# Design review: a minibinder against a Terrabacteria conserved domain protein

The target is a conserved domain protein from the Terrabacteria group, or possibly one domain of it.

Target sequence: MMWVIRAGQNSGFYDKYLRTSRVYIPWDGYKFDLSSIKERADFRAVVEKEKKMDNRTSVSNWAGQLFTFTQEIQTGDYVLIPSKGSRNYCLAKITGAYSFDEKEPDKLYHSRPIEILLKDIPRDIFSQSVIYSLGAFRTIFRAKHEDEIMNTIKKWKEAHR

Starting binder: DLFFLAMEIIDEVGGGDDPNAARRVYRRLRRRGLSRREARRLLKYIADYYDNYELEDYLRRHL

Backbone model:
Amino acid sequence: MMWVIRAGQNSGFYDKYLRTSRVYIPWDGYKFDLSSIKERADFRAVVEKEKKMDNRTSVSNWAGQLFTFTQEIQTGDYVLIPSKGSRNYCLAKITGAYSFDEKEPDKLYHSRPIEILLKDIPRDIFSQSVIYSLGAFRTIFRAKHEDEIMNTIKKWKEAHR
Amino acid sequence: DLFFLAMEIIDEVGGGDDPNAARRVYRRLRRRGLSRREARRLLKYIADYYDNYELEDYLRRHL
């Protein structure tokens, strides 16, 4: 399984993700442990209360991202982390469970450990359909075209070793 | 405020999975009272925010 996790607005947390070998939920709020919430539907109530949001579709999409980060992503899954300024990606592997730390700097309370596999993967090695799919209007989402992405990265890596 | 309005509309029209989403979001922003310039500026901001190159390319072609 492959996921995309953005490092906040303008990839502002990108260097932190790489430095700490962790991915985070880069949103303000939710200053409490989410690990006990097991069902996608229960995250809707969390979003409604925390953001005072009542649009049903938006609540479901935000709730789905919280559920994906905390429950759906598994150890061994791949993550692409975009770097906006460099127009590239970092490929990483999830190495552990979701954790909450209320004292984490920058209000990045929610995280998962990663192993950095490959940095500075250029955007321009991917097909247009892949690039368009990686621009979903979400912070945390499942990557489309996983097999094509991995094959393209593999070929690029072999050509530059 | 306007950012969250646009995101609600994007969510309603199927999000970033639909290559025609930008046109539908634009129309809905116009119906909510945004001028053409305001709607385009907001969509440029959102495309930049999410690195949505499909929306970015659409805006460039249809400016």

All structures and binding outcomes here are computed predictions, not measurements.

## Variant 1

The starting binder receives D11E, I46R, Y50W and Y53L. D11 hydrogen-bonds to target S58 and N61, I46 and Y50 lie against target F137, and Y53 hydrogen-bonds to target R123.

Following these replacements, the complex shows greatly impaired predicted binding. No reliable pose emerges. Placing arginine's charge beside the target's F137 ring may be costly, but no replacement is isolated.

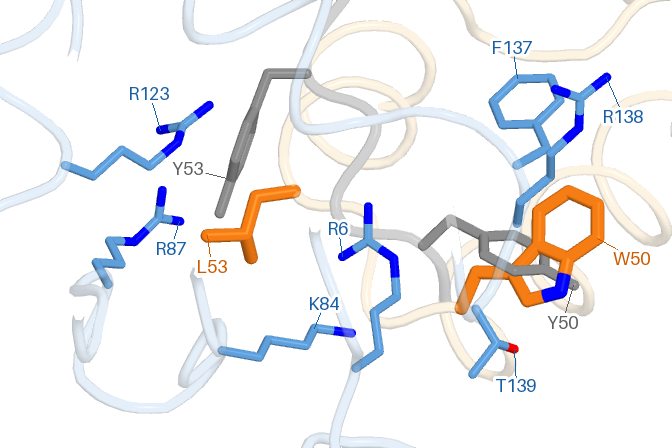
Y50W and Y53L near target R6, R123 and F137, with old side chains gray, new ones orange and target residues blue. The close-ups each come from a single predicted structure, whose polar contacts are dashed; the text follows the consensus of the predictions, so the two can differ.

## Variant 2

This variant combines M7D, D11E, D57E and R61Y. M7 touches target F137, D11 bonds to target S58 and N61, D57 hydrogen-bonds to target Y132, and R61 has no steady partner.

For this binder, the combination is predicted to hinder binding. The pose shifts: D7 meets target W62, E11 keeps the hydrogen bond to target N61, and neither E57 nor Y61 makes lasting contact. Lost hydrogen bonds to target Q9, N55 and K84 may outweigh the contacts gained.

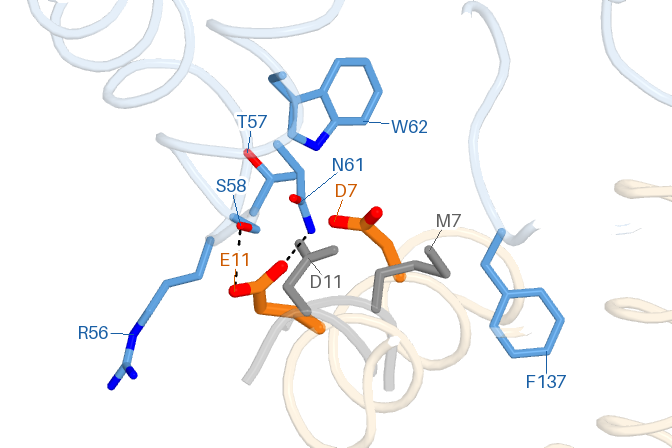
D11E and M7D beside target S58, N61, W62 and F137.

## Variant 3

G16K replaces a loop glycine that grazes target F137, and D48V replaces a helix 3 aspartate salt-bridged to target K84.

According to the prediction, this variant binds far worse than the running best. Its placement is uncertain. Valine cannot form the salt bridge, and the loop may miss glycine's flexibility.

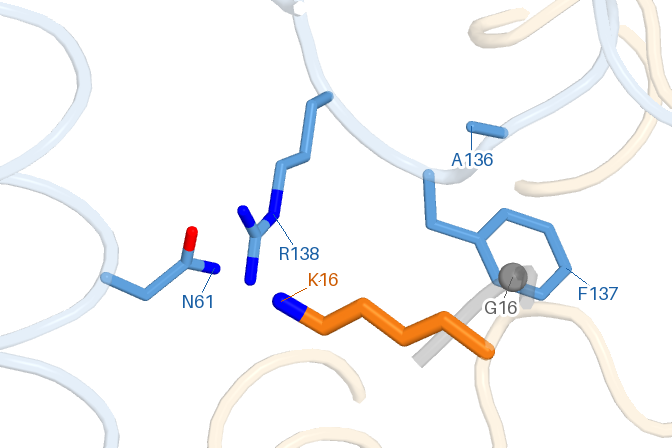
G16K near target A136, F137 and R138.

## Variant 4

The replacements are E8N, D11L and N52R. E8 rests against target N55, D11 bonds to target S58 and N61, and N52 hydrogen-bonds to the backbone of target G135.

Together they strongly disfavor binding in the model, which finds no convincing pose. Leucine's side chain cannot hydrogen-bond, and arginine may be too long to take over asparagine's backbone contact.

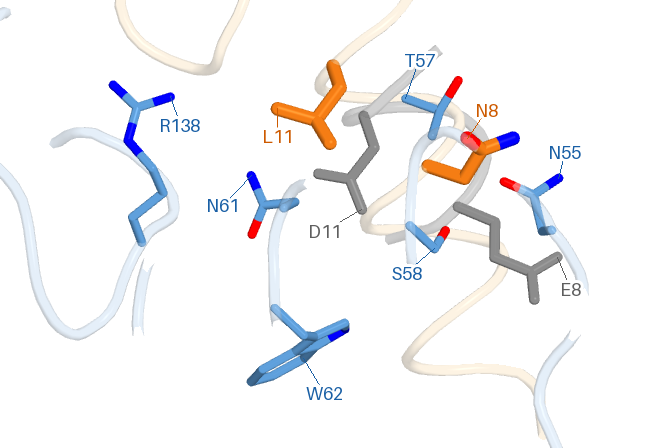
D11L and E8N beside target N55, S58 and N61.

## Variant 5

E8K reverses a charge next to target N55. Y50F removes the hydroxyl from a ring lying against target R6, F137 and R138.

The computed verdict on this pair is destabilizing for binding. The new contacts are unresolved. The hydroxyl may matter, or lysine may suit this basic target surface poorly.

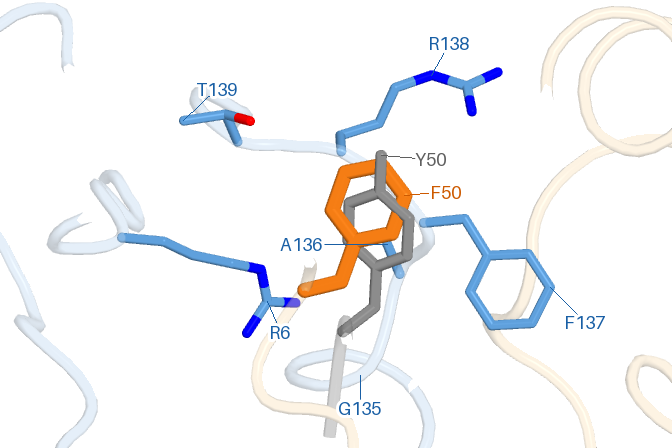
Y50F among target R6, F137 and R138.

## Variant 6

Here D11E joins Y45F, D48E and Y53E. The original residues make polar contacts with target S58 and N61, Q9, K84, and R123, respectively.

The modelled interface after these replacements is plausibly less stable, with no dependable pose. F45 lacks the hydroxyl for bonding to target Q9, and E53 gives up a ring that met target I131 and Y132; either could contribute.

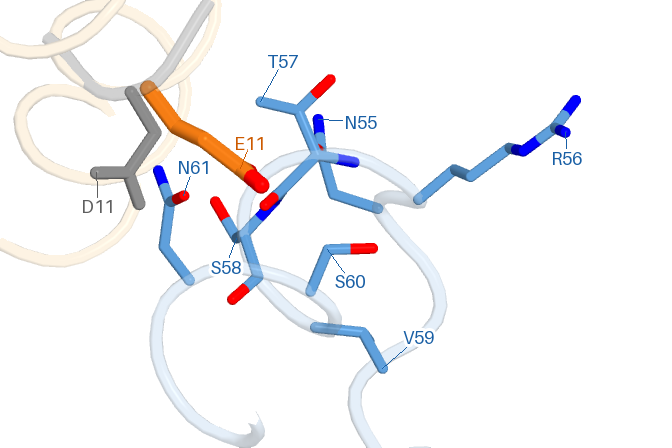
D11E, overlaid on the earlier design's pose, near target T57, S58 and N61.

## Variant 7

D51W, N52G and E54W alter the turn into helix 4. D51 forms salt bridges with target R6 and K84, N52 bonds to target G135, and E54 touches target Y132.

Following these changes, predicted binding is severely impaired, and the binder cannot be placed with confidence. Removing polar anchors while adding two bulky rings may overtax the turn.

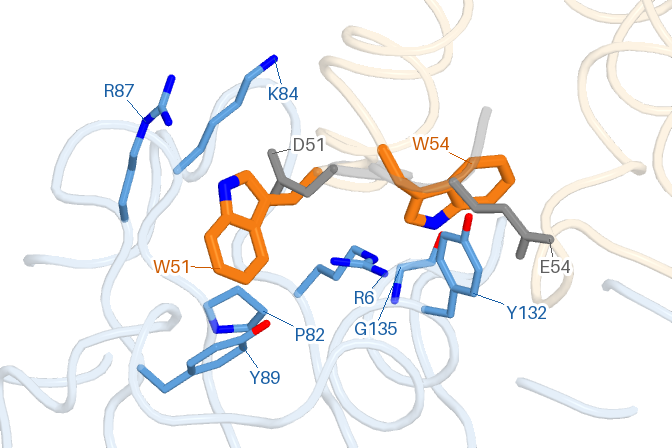
D51W and E54W near target R6, K84 and Y132.

## Variant 8

D11E lengthens the acid that bonds to target S58 and N61, while L55I reshapes a helix 4 side chain touching target F137.

This pair is predicted to help binding, and the variant becomes the running best. E11 keeps the bond to target S58, and I55 stays on target F137. Binder G15 gains a backbone hydrogen bond with that phenylalanine, and binder D17 settles against target S133 and A136. Closer seating of this loop may outweigh lost bonds to target N55 and Q9. Because D11E also appears in earlier losing variants, its value may depend on context.

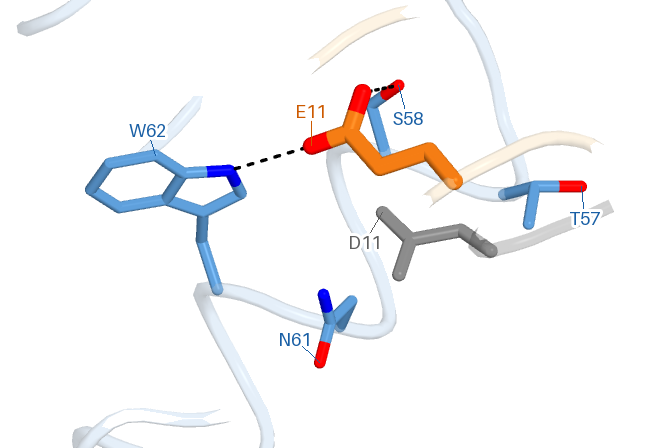
D11E beside target T57, S58, N61 and W62.

## Variant 9

P19R, Y53M and E54H are added to variant 8. P19 and E54 both touch target Y132, while Y53 lies against target R87, R123 and I131.

The prediction has this variant binding far worse than the running best. R19 loses steady contact, M53 meets target Q128, I131 and Y132, and H54 remains on target Y132. Leaving the target's arginines, along with losing the bridge from binder D48 to target K84, may explain the drop.

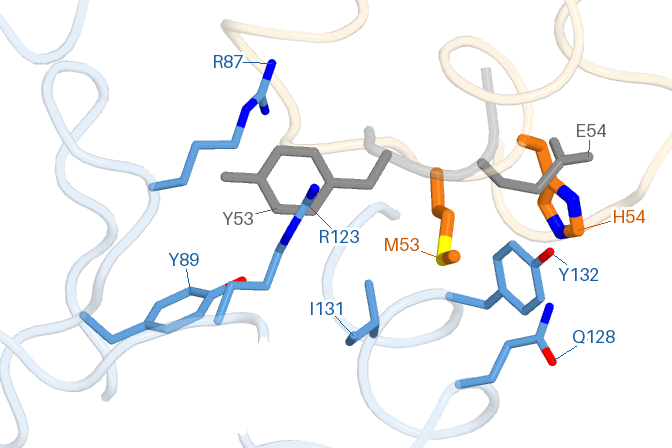
Y53M and E54H near target R123, Q128, I131 and Y132.

## Variant 10

This variant carries E11D, G14Y, G15R and P19L. E11 bonds to target S58, G14 brushes target F137, G15 bonds to that residue's backbone, and P19 touches target Y132.

These replacements strongly disfavor modelled binding. Yet D11 gains a salt bridge to target R138, Y14 covers target A136 and F137, and L19 keeps proline's partner. R15 loses the backbone bond, which may matter, but the contacts do not fully explain so large a decline.

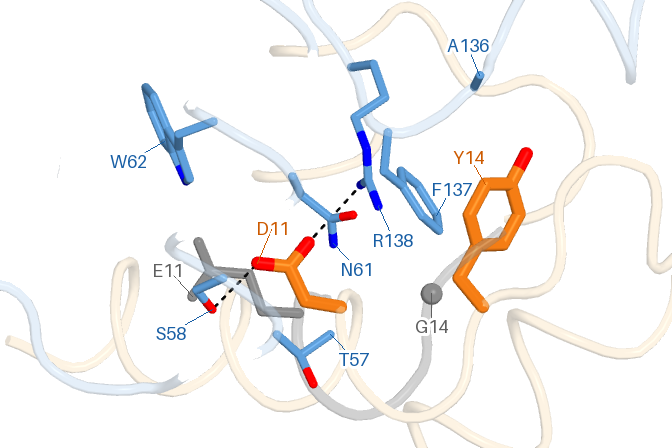
E11D and G14Y near target S58, N61, F137 and R138.

## Variant 11

The replacements are I10V, D17N, Y49Q and Y50Q. I10 and Y50 contact target F137, D17 pairs with target K144, and Y49 touches target Q9.

The predicted verdict is strongly destabilizing for binding, and no trustworthy pose results. Less hydrophobic cover for target F137 and a neutralized salt bridge are likely contributors.

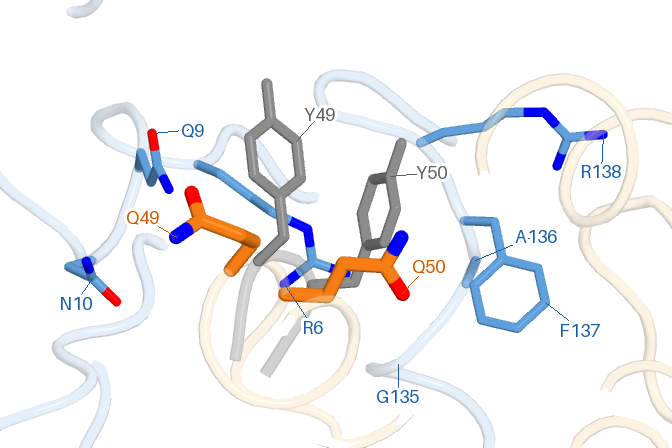
Y50Q and Y49Q, overlaid on the earlier design's pose, near target R6, Q9 and F137.

## Variant 12

G15D, D48E, Y50L and Y53E come together. G15 and Y50 engage target F137, D48 pairs with target K84, and Y53 rests against target R87, R123 and I131.

The computed interface is plausibly much less stable, and its geometry is unresolved. Losing both aromatic rings may cost more than extra acids recover on this basic surface.

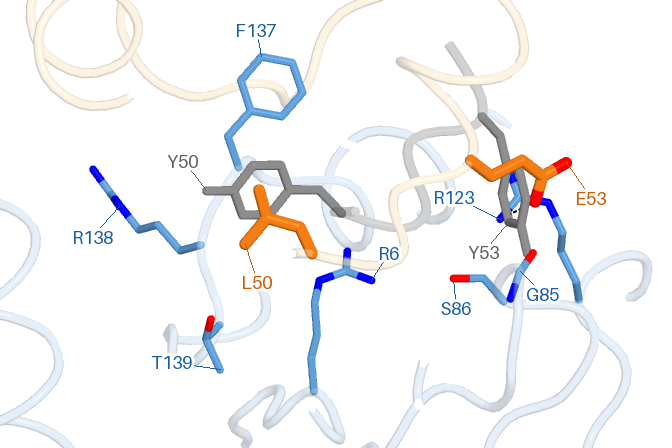
Y50L and Y53E near target R6, R123 and F137.

## Variant 13

G14H, I46Q and N52Q are introduced. G14 skims target F137, I46 presses against it, and N52 bonds to the backbone of target G135.

Following these replacements, the complex shows much weaker predicted binding and no settled arrangement. Glutamine may be too polar at binder position 46 or too long at 52, and histidine could crowd the loop.

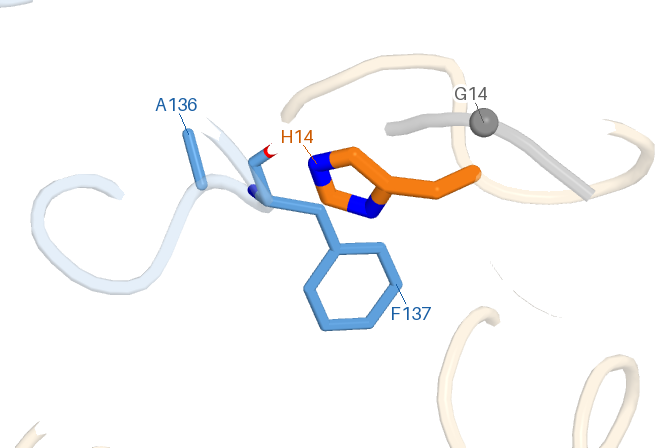
G14H, overlaid on the earlier design's pose, beside target A136 and F137.

## Variant 14

This variant combines E11N, G15D, D51V and Y53W. E11 bonds to target S58, G15 to the backbone of target F137, and D51 to target R6. Y53 touches target R87, R123 and I131.

For this binder, the set helps predicted binding, and all four replacements enter the running best. N11 hydrogen-bonds to target N55 and S58. D15 keeps the backbone bond and adds a salt bridge to target R138. V51 trades its charge pair for packing against target R6, P82 and K84. W53 spreads across target K84, R87, Y89 and R123 and bonds to the lysine's backbone.

Tryptophan's broad ring plausibly suits these long, positively charged side chains, though no replacement earns sole credit. G15D's presence here suggests that variant 12 suffers from its other changes.

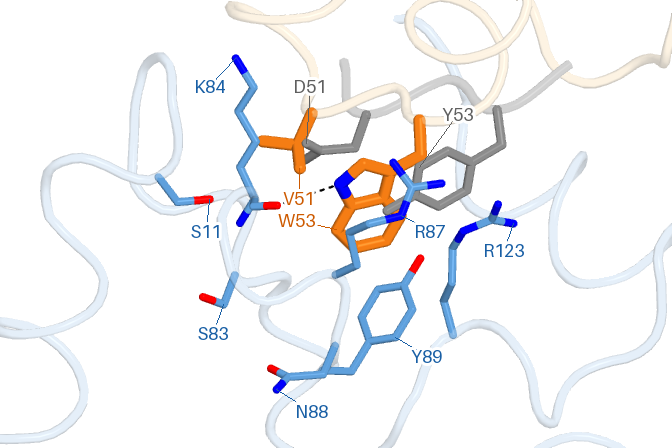
Y53W and D51V near target K84, R87, Y89 and R123.

## Variant 15

N11T, Y50S and D57Q are made in variant 14. N11 bonds to target N55 and S58, Y50 lies against target F137 and R138, and D57 forms salt bridges with target R87 and R123.

This variant is predicted to bind far worse than the running best, with no credible pose. Removing both a large ring and a complementary charge is a likely cause.

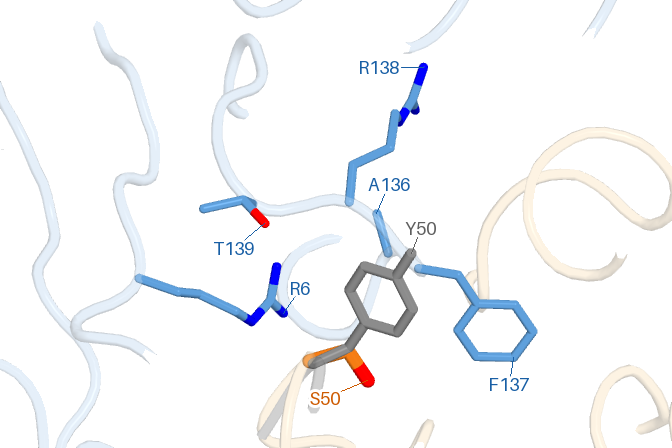
Y50S near target R6, F137 and R138.

## Variant 16

The replacements are M7Q, R28V and E54L. M7 touches target W62, R28 has no lasting target contact, and E54 pairs with target R123 while touching target I131 and Y132.

Together they favor binding in the model and are carried forward. Q7 adds a hydrogen bond to target W62, which binder Y49 now also touches. L54 rests on target Y132, and V28 has no steady partner. The new bond and a nonpolar neighbor for the tyrosine may outweigh the lost salt bridge.

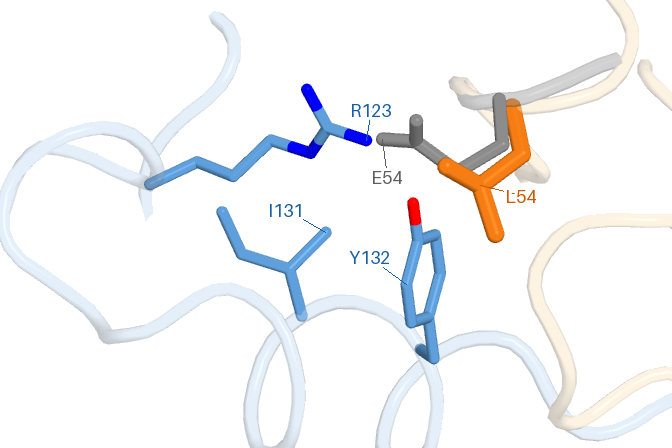
E54L beside target R123, I131 and Y132.

## What this target wants

Variant 16 is the overall best, with a confidently modelled interface and far better predicted binding than the start. It carries M7Q, D11N, G15D, R28V, D51V, Y53W, E54L and L55I.

Final binder: DLFFLAQEIINEVGDGDDPNAARRVYRVLRRRGLSRREARRLLKYIADYYVNWLIEDYLRRHL

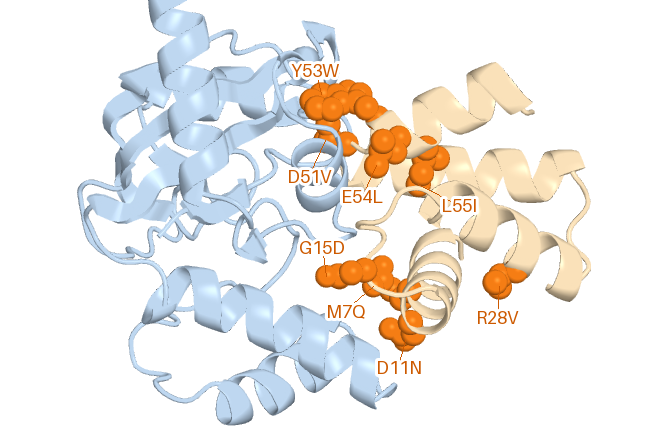
The final complex, with the target pale blue, the binder pale orange and side chains that differ from the start as orange spheres.

The predictions favor surrounding target F137 with hydrophobic side chains, here binder I10, V25, I46, Y50 and I55, while binder D15 and N52 hydrogen-bond to the nearby target backbone. They also favor acids facing the target's basic residues: binder D15, D17, D48, E56 and D57 collectively pair with target R138, K144, K84, R87 and R123.

Packing can substitute for some charge pairs. The preferred binder has valine at 51, tryptophan at 53 and leucine at 54, with P19 also against target Y132. In helix 1, amides at 7 and 11 supply hydrogen bonds to target W62, N55 and S58.

The predictions argue against polar residues at binder position 46 and against replacing binder D48, Y50 or N52, since every variant that does so fares worse. Those replacements always come with others, so each warning remains an inference.